# Designing a nanobody against a Methylosinus plasmid stabilization protein

A glutamate projects from a helix of this Methylosinus plasmid stabilization protein, with hydrophobic side chains and other acidic residues around it. That surface was the target for a series of mutants of a 122-residue nanobody. All structures and outcomes described here were computed, and no affinity was measured.

Target sequence: MARLVVTKLAEADLAGILAGVASEAGVGTAEKYCARFESFFDRLSVYPESYPTRPSLGSHIRVGVVFPYLVIYRHDAAEDMIGVLRILHGRRDITRDLLRA

Starting nanobody: QVQLQESGGGLVQAGGSLRLSCAVSGSGVNIYFLGWYRQAPGKQREFVASISRYGVIFYRDSVKGRFTISRDNAKNTVYLQMNSLKPEDTAVYYCNAKTTGGGLGGPPKEYWGQGTQVTVSS

Here is the predicted structure of the unmutated complex.
């Protein structure tokens, strides 16, 4: 299994998402989304290359989905490490500046 | 396996304060929420407060401003500071941990403490 690290930026993204969901739809819904993200991270640790690369965003950058959110990550195969870089709503424009690639 | 041990319950007069503690022990699990639920006699267990592994905090509306949840990661302990207690806060308070099944793809799991009684007299 790959080691998975959630960066400070991705942690902040998650915190904002969960707070927003709790405000709009209640704490129970926010907990459901958190469980979906954590389950996604567990599966990603087993299958790091489940999602295609997106070279326009940087070397080894891949984009996963926890609908409606995109999970932007990098897989370092040599170190068997996953860095979760950002978690953004699927309607948002994604640029290299957001990823610090 | 996760084990949860509550402490700090008791009898207090209305307007008083109590601090609940929940010691979390166990190995090899990803705990993504820690929190408190309560159950009064004849009622369903209800959410009180939770804190995510990323520091996001949620409260039941009726306890906002009176209760404060916090976490000490070094001690693996979650706390509930309860101020301005009311008789309607009387309940058994349960610590709850929500975990992932790990990298093996198992379902998320919940763990519960045995509960600690809080009684608020008028």
């Amino acid at each position: 299994m790959a080691r998975l690290v959630v960066t400070k930026l991705a942690e902040a993204d998650l915190a904002g998402i969960l707070a927003g969901v709790a405000s709009e739809a209640g704490v129970g819904t926010a907990e459901k989304y958190c469980a979906r993200f954590e389950s996604f991270f567990d599966r990603l640790s087993v299958y790091p290359e489940s999602y295609p690369t997106r070279p326009s965003l940087g070397s080894h950058i891949r984009v996963g989905v926890v609908f409606p959110y995109l999970v932007i990550y990098r897989h370092d195969a040599a170190e068997d490490m996953i860095g979760v870089l950002r978690i953004l709503h699927g309607r948002r424009d994604i640029t290299r500046d957001l990823l610090r690639a | 396996q996760v084990q949860l041990q509550e402490s700090g319950g008791g009898l207090v007069q209305a307007g008083g304060s109590l601090r609940l503690s929940c010691a979390v022990s166990g190995s090899g699990v990803n705990i993504y929420f820690l929190g408190w639920y309560r159950q009064a006699p004849g009622k369903q267990r209800e959410f009180v407060a939770s804190i995510s592994r990323y520091g996001v905090i949620f409260y039941r509306d009726s306890v906002k401003g009176r209760f404060t949840i916090s976490r000490d990661n070094a001690k693996n302990t979650v706390y509930l500071q309860m101020n301005s207690l009311k008789p309607e806060d009387t309940a058994v308070y349960y610590c709850n941990a929500k975990t992932t099944g790990g990298g093996l793809g198992g379902p998320p799991k919940e763990y519960w403490g045995q509960g600690t009684q809080v009684t608020v007299s008028s």

Residues are numbered sequentially along each chain, without an antibody numbering scheme. The glutamate was target E38, which was initially contacted by binder N30 and Y32 in CDR1 and by R53 and Y54 in CDR2. Binder V56 and F58 lay against a hydrophobic patch around target L18, while CDR3 reached target D42. Each mutant was made from the baseline, the best design up to that point, and compared with it.

## N30D and G103Y

Binder N30 in CDR1 hydrogen-bonded to target E38, and G103 in CDR3 only grazed target D42 and V46. With both substitutions, predicted binding was essentially unchanged, and neither was kept. Y103 packed against V46, but D30 had no steady contact, as might be expected of an acid near E38. Other contacts shifted too, so opposing effects may have cancelled.

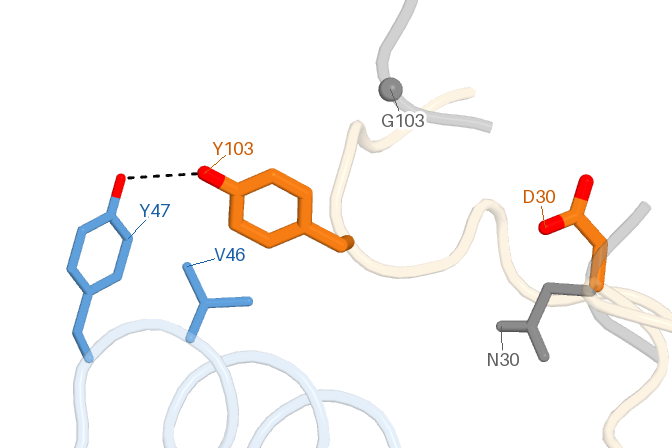
N30D and G103Y near target V46 and Y47, with the old binder overlaid on the new pose, old side chains gray, new ones orange and target residues blue. Each close-up shows one of several predicted models, with close polar atoms joined by dashes; the discussion ignores those that don't recur across predictions.

## Y32F

In CDR1, binder Y32 rested on target C34, A35 and E38. Removing its hydroxyl made no appreciable difference in silico, so tyrosine stayed. F32 touched the same residues, suggesting that the hydroxyl contributed little.

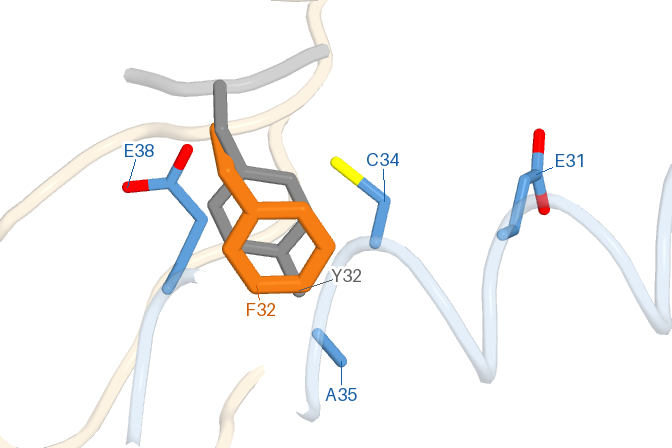
Y32F with target E31, C34, A35 and E38.

## F33L

The neighbouring binder residue, F33, packed against target E31 and C34. The leucine mutant was predicted to bind more tightly and became the baseline. L33 retained both contacts, while binder S50 gained a hydrogen bond to E31 and F58 gained packing against it. The smaller side chain may have let its neighbours settle closer to the helix.

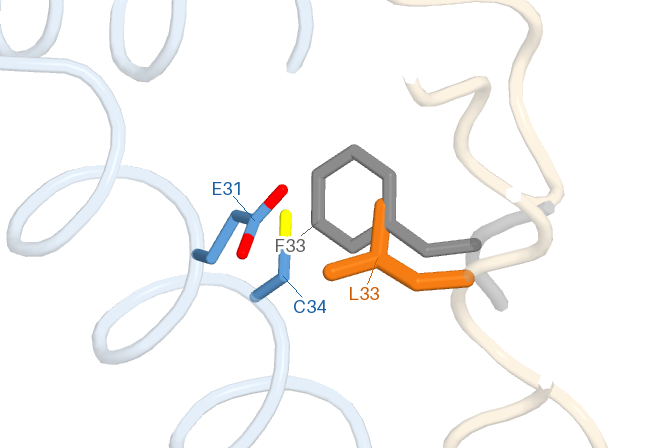
F33L beside target E31 and C34.

## S52W and R53K

In CDR2, binder S52 scarcely reached target C34, and R53 formed a salt bridge with target E38. The double mutant outperformed the baseline in silico by a wide margin, and both substitutions were carried forward.

W52 packed against target L14, L18, C34, F37 and E38 and hydrogen-bonded to E38. K53 preserved the salt bridge and also packed against E38, while binder L33 lost contact with C34. Tryptophan offers a broad nonpolar ring with a hydrogen-bond donor, a plausible match for a hydrophobic hollow edged by an acid. This mutant alone could not divide the credit between the substitutions.

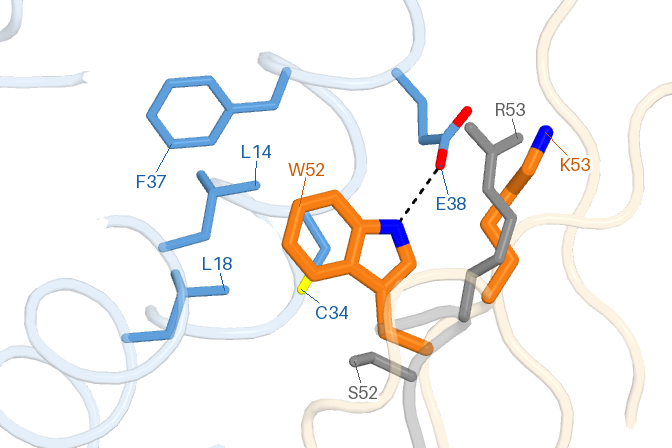
S52W and R53K with target L14, L18, C34, F37 and E38.

## G103Y

Binder G103 now brushed target D42, R43, V46 and Y47. Introduced alone, tyrosine left predicted binding about the same and was not adopted. It packed against R43 and V46, while binder N30 lost a hydrogen bond to D42. Extra packing at this edge of the site apparently brought no net benefit.

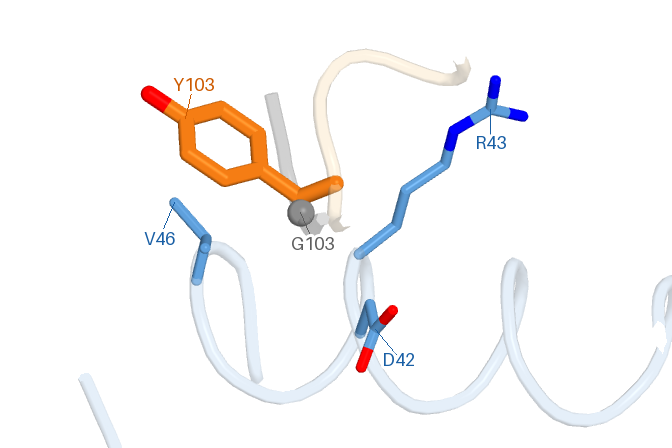
G103Y near target D42, R43 and V46.

## W52V

Binder W52 spanned target L14, L18, C34, F37 and E38. The valine mutant was a poorer predicted binder, so tryptophan remained. V52 reached only C34, and although binder Y54 picked up contacts with L14 and E38, it did not compensate. Because K53 was still present, this comparison supported a contribution from tryptophan itself, probably through filling the hollow.

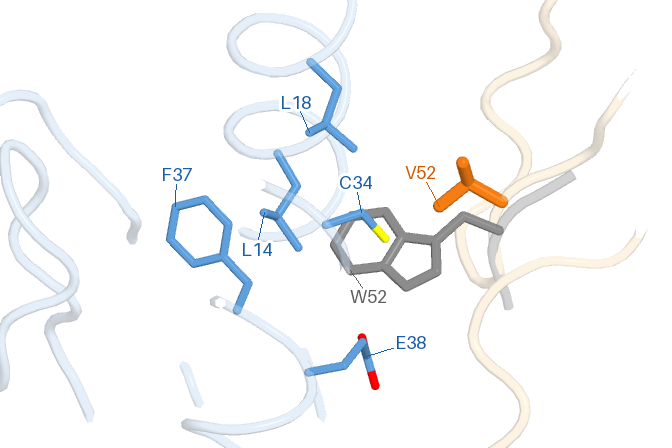
W52V with target L14, L18, C34, F37 and E38.

## K98F

Binder K98 in CDR3 made only glancing contact with target E31. Phenylalanine neither improved nor reduced predicted binding, and the baseline stood. F98 found no steady partner, binder L104 gained packing on target Y47, and N30 lost its bond to D42. The lysine's charge seemed dispensable.

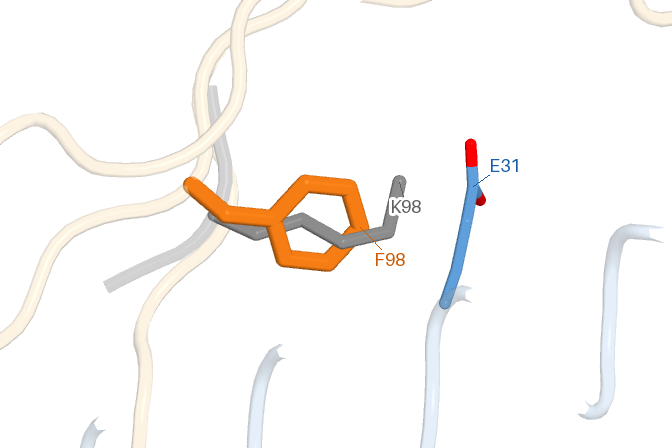
K98F near target E31.

## Y32L

This substitution removed the aromatic ring that binder Y32 laid against target C34, A35 and E38. The mutant performed on a par with the baseline in silico and was set aside. L32 covered the same residues, so aromaticity appeared unnecessary. Binder N30 and T100 lost hydrogen bonds to target D42, while K98 gained a salt bridge with E31.

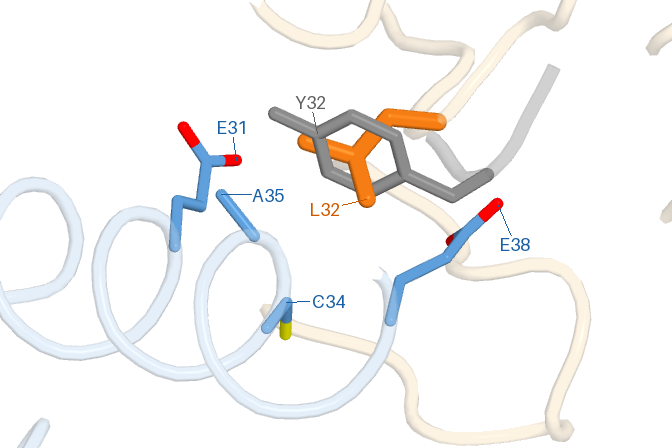
Y32L with target E31, C34, A35 and E38.

## Y32W

Tryptophan placed a larger ring where binder Y32 met target C34, A35 and E38. Predicted binding was unchanged, and tyrosine was retained. The added bulk reached no new target residue, consistent with a position that lay on an open surface and had no cavity to fill.

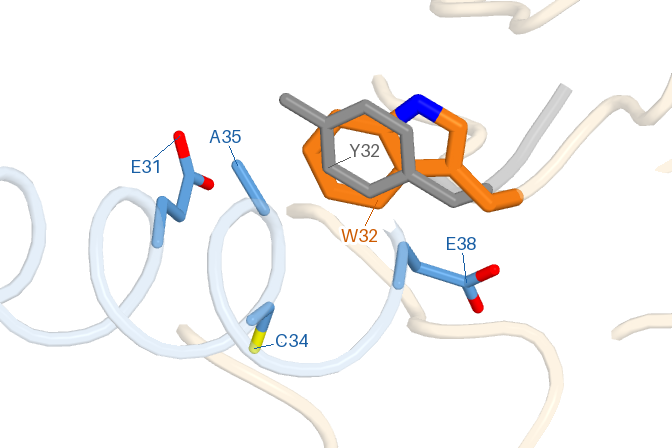
Y32W with target E31, C34, A35 and E38.

## F58H

Binder F58 in CDR2 contacted target L18, A22, V27, A30, E31 and C34. With histidine there, the nanobody was predicted to bind far more weakly, and the substitution was discarded. H58 kept only the contact with V27. Its smaller, more polar ring was probably a poor partner for this largely nonpolar patch.

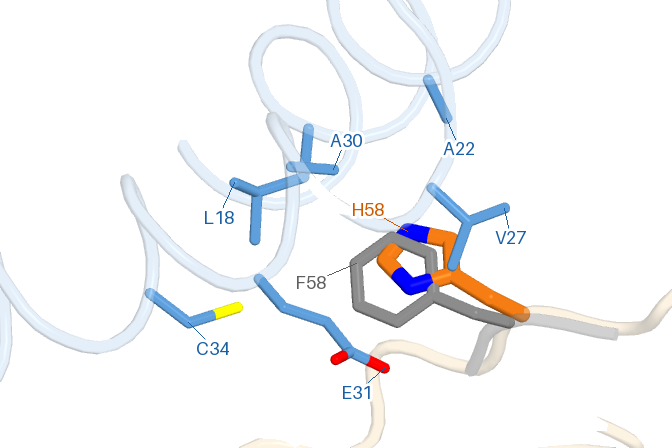
F58H with target L18, A22, V27, A30, E31 and C34.

## T100L

In CDR3, binder T100 packed against target E38 and hydrogen-bonded to D42. The leucine mutant was an equally good predicted binder, leaving the baseline in place. L100 could not form that side-chain bond but packed against E38 and S39, and binder K98 gained a salt bridge with E31. These gains may have balanced the loss.

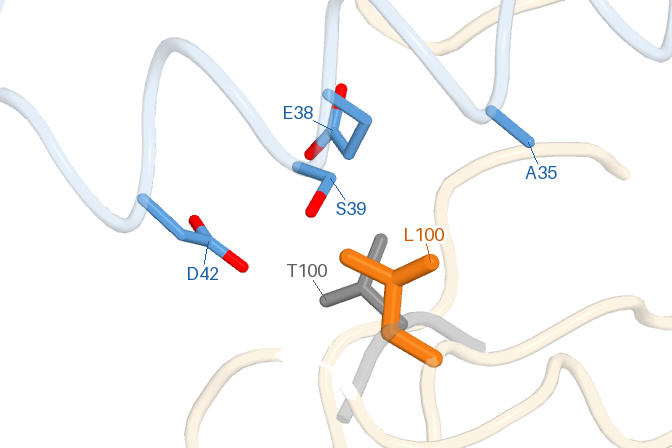
T100L with target A35, E38, S39 and D42.

## Y54V

In the current baseline, binder Y54 in CDR2 lay against target V6 and F41. Valine reduced predicted binding and was not kept. V54 touched L14 instead, while binder W52 lost packing on E38 and V56 lost packing on L18. A short side chain apparently could not reach F41 and may have unsettled its neighbours.

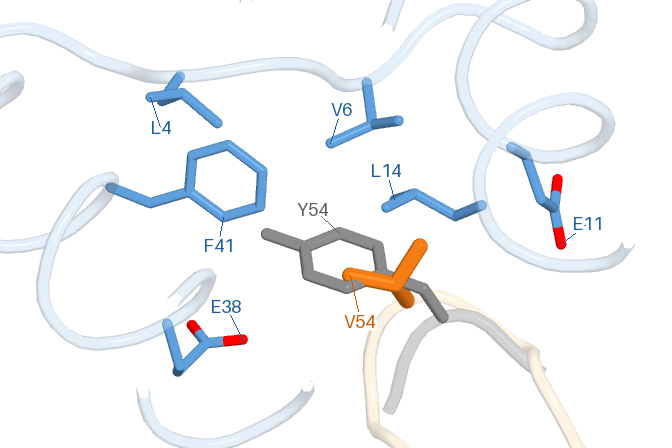
Y54V with target L4, V6, E11, L14, E38 and F41.

## W52I and V56K

Binder W52 occupied the hollow lined by target L14, L18, C34 and F37 and bonded to E38, while nearby V56 rested on target A15 and L18. This mutant underperformed badly in silico, and both substitutions were dropped. I52 touched only C34, K56 contacted A19 instead of A15 and L18, and binder F58 also lost L18. Removing the large ring and putting a charge beside the hydrophobic patch could both have hurt, but their shares were not separable.

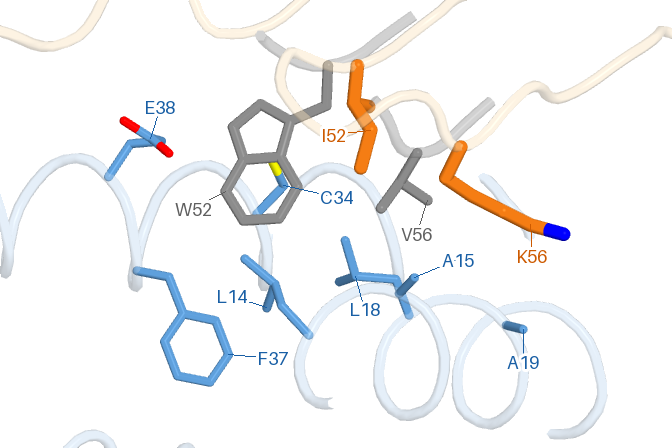
W52I and V56K with target L14, A15, L18, A19, C34, F37 and E38.

## L33H

Binder L33 packed against target E31. The histidine mutant was predicted to bind more weakly, so leucine stayed. H33 touched both E31 and C34, and the contacts alone did not explain the decline. Since phenylalanine had also fared worse than leucine, a flexible aliphatic chain may fit here better than a ring.

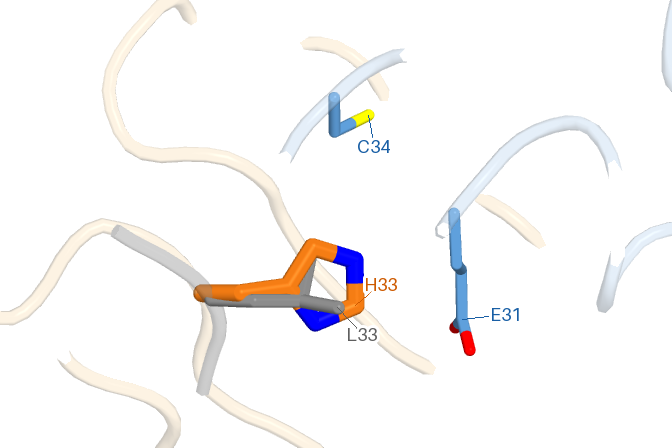
L33H beside target E31 and C34.

## L33V and K53Y

These substitutions shortened binder L33, which touched target E31, and replaced K53, which packed against target E38 and formed a salt bridge with it. Predicted binding was sharply reduced, and neither was carried forward. The mutant could not be placed on the target with confidence, so no new contacts could be assigned. Losing the positive charge beside E38 was a plausible cause, but valine could also have been responsible.

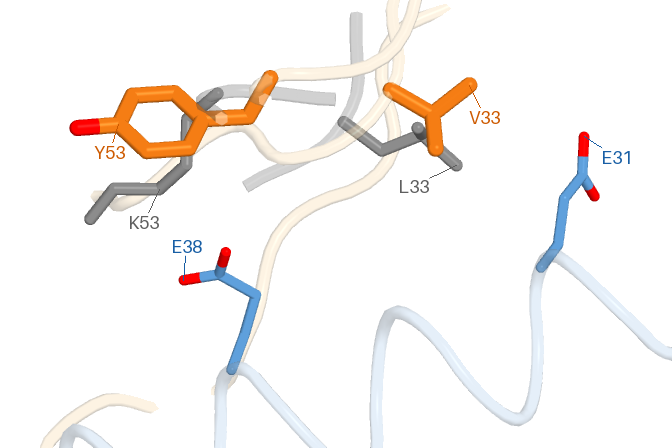
L33V and K53Y with target E31 and E38.

## G102K

Binder G102 in CDR3 lay just within reach of target D42. Lysine produced no real change in predicted binding, and glycine was retained. K102 made only marginal contact and no salt bridge, while binder N30 and T100 lost their hydrogen bonds to D42. Proximity to an acid was evidently not enough to form a useful ion pair.

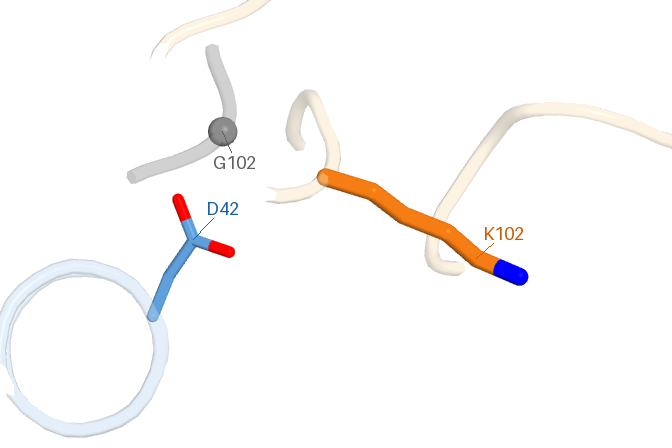
G102K near target D42.

## S50K

In CDR2, binder S50 hydrogen-bonded to target E31. The lysine mutant underperformed in silico and was rejected. K50 packed against E31 and formed a salt bridge with it, as did binder K98 for the latter interaction, but F58 lost its packing on E31. The long side chain may have crowded a space that suited serine, outweighing the favourable charge.

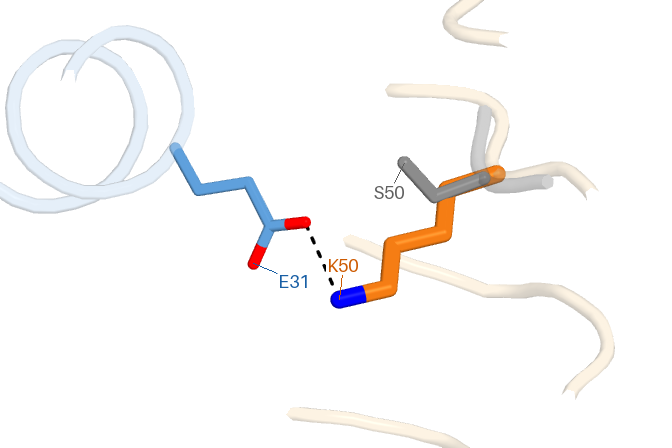
S50K beside target E31.

## Y54R

Arginine replaced the ring of binder Y54, which packed against target V6 and F41. This mutant was a better predicted binder and became the baseline. R54 gave up V6 but kept F41 and added a salt bridge with E38. Unlike valine, arginine was long enough to reach F41, and unlike tyrosine it carried a positive charge, which probably explains its advantage.

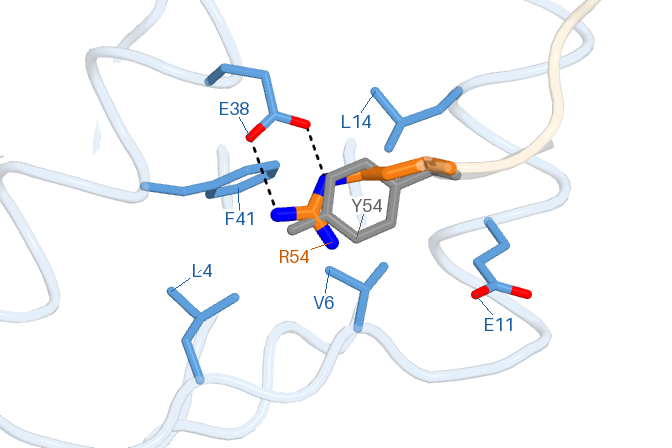
Y54R with target L4, V6, E11, L14, E38 and F41.

## Y32I

Binder Y32 still covered target C34, A35 and E38. With isoleucine, predicted binding stayed level, and the baseline was kept. I32 retained A35 and E38 but missed C34. Binder N30 lost its hydrogen bond to E38, and K98 gained a salt bridge with E31. Position 32 again seemed tolerant of different hydrophobic shapes.

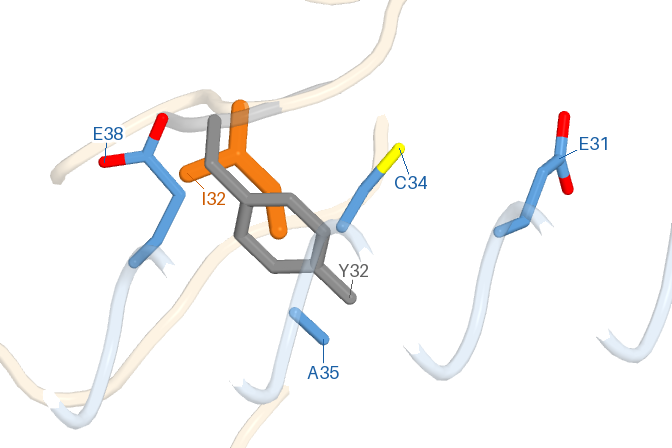
Y32I with target E31, C34, A35 and E38.

## The resulting design

The best design overall carried F33L, S52W, R53K and Y54R. It was predicted to bind much more tightly than the starting nanobody, and its interface was modelled with confidence.

Final nanobody: QVQLQESGGGLVQAGGSLRLSCAVSGSGVNIYLLGWYRQAPGKQREFVASIWKRGVIFYRDSVKGRFTISRDNAKNTVYLQMNSLKPEDTAVYYCNAKTTGGGLGGPPKEYWGQGTQVTVSS

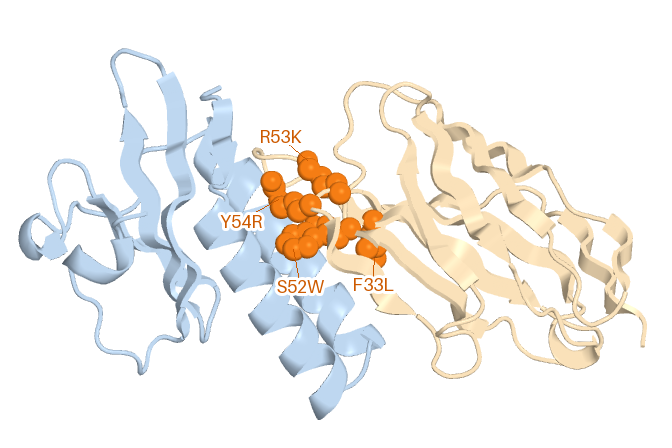
The final complex, with the target pale blue, the binder pale orange and the side chains that differ from the start shown as orange spheres.

## What this target wants from a binder

The predictions favored an interface carried mainly by CDR2. They preferred tryptophan at binder position 52, filling the hollow among target L14, L18, C34 and F37 while bonding to E38, and phenylalanine at 58, covering the patch around L18, A22, V27 and A30. Valine at 56 extended this hydrophobic surface, although it was never varied alone.

Around target E38, the models favored long, positively charged side chains. Arginine at binder position 54 paired with the acid while packing against F41. Lysine at 53 supplied another salt bridge, though its separate contribution was not established. Near target E31, the preferred residues were leucine at 33 and a small hydrogen-bonding serine at 50. Position 32 accepted every hydrophobic replacement tried, and the substitutions in CDR3 made little predicted difference.

The predictions argued against shrinking binder positions 52 or 54, placing histidine at 33 or 58, and putting lysine at 50. On this target, added charge was favored only where it both reached an acid and left the neighbouring hydrophobic packing intact.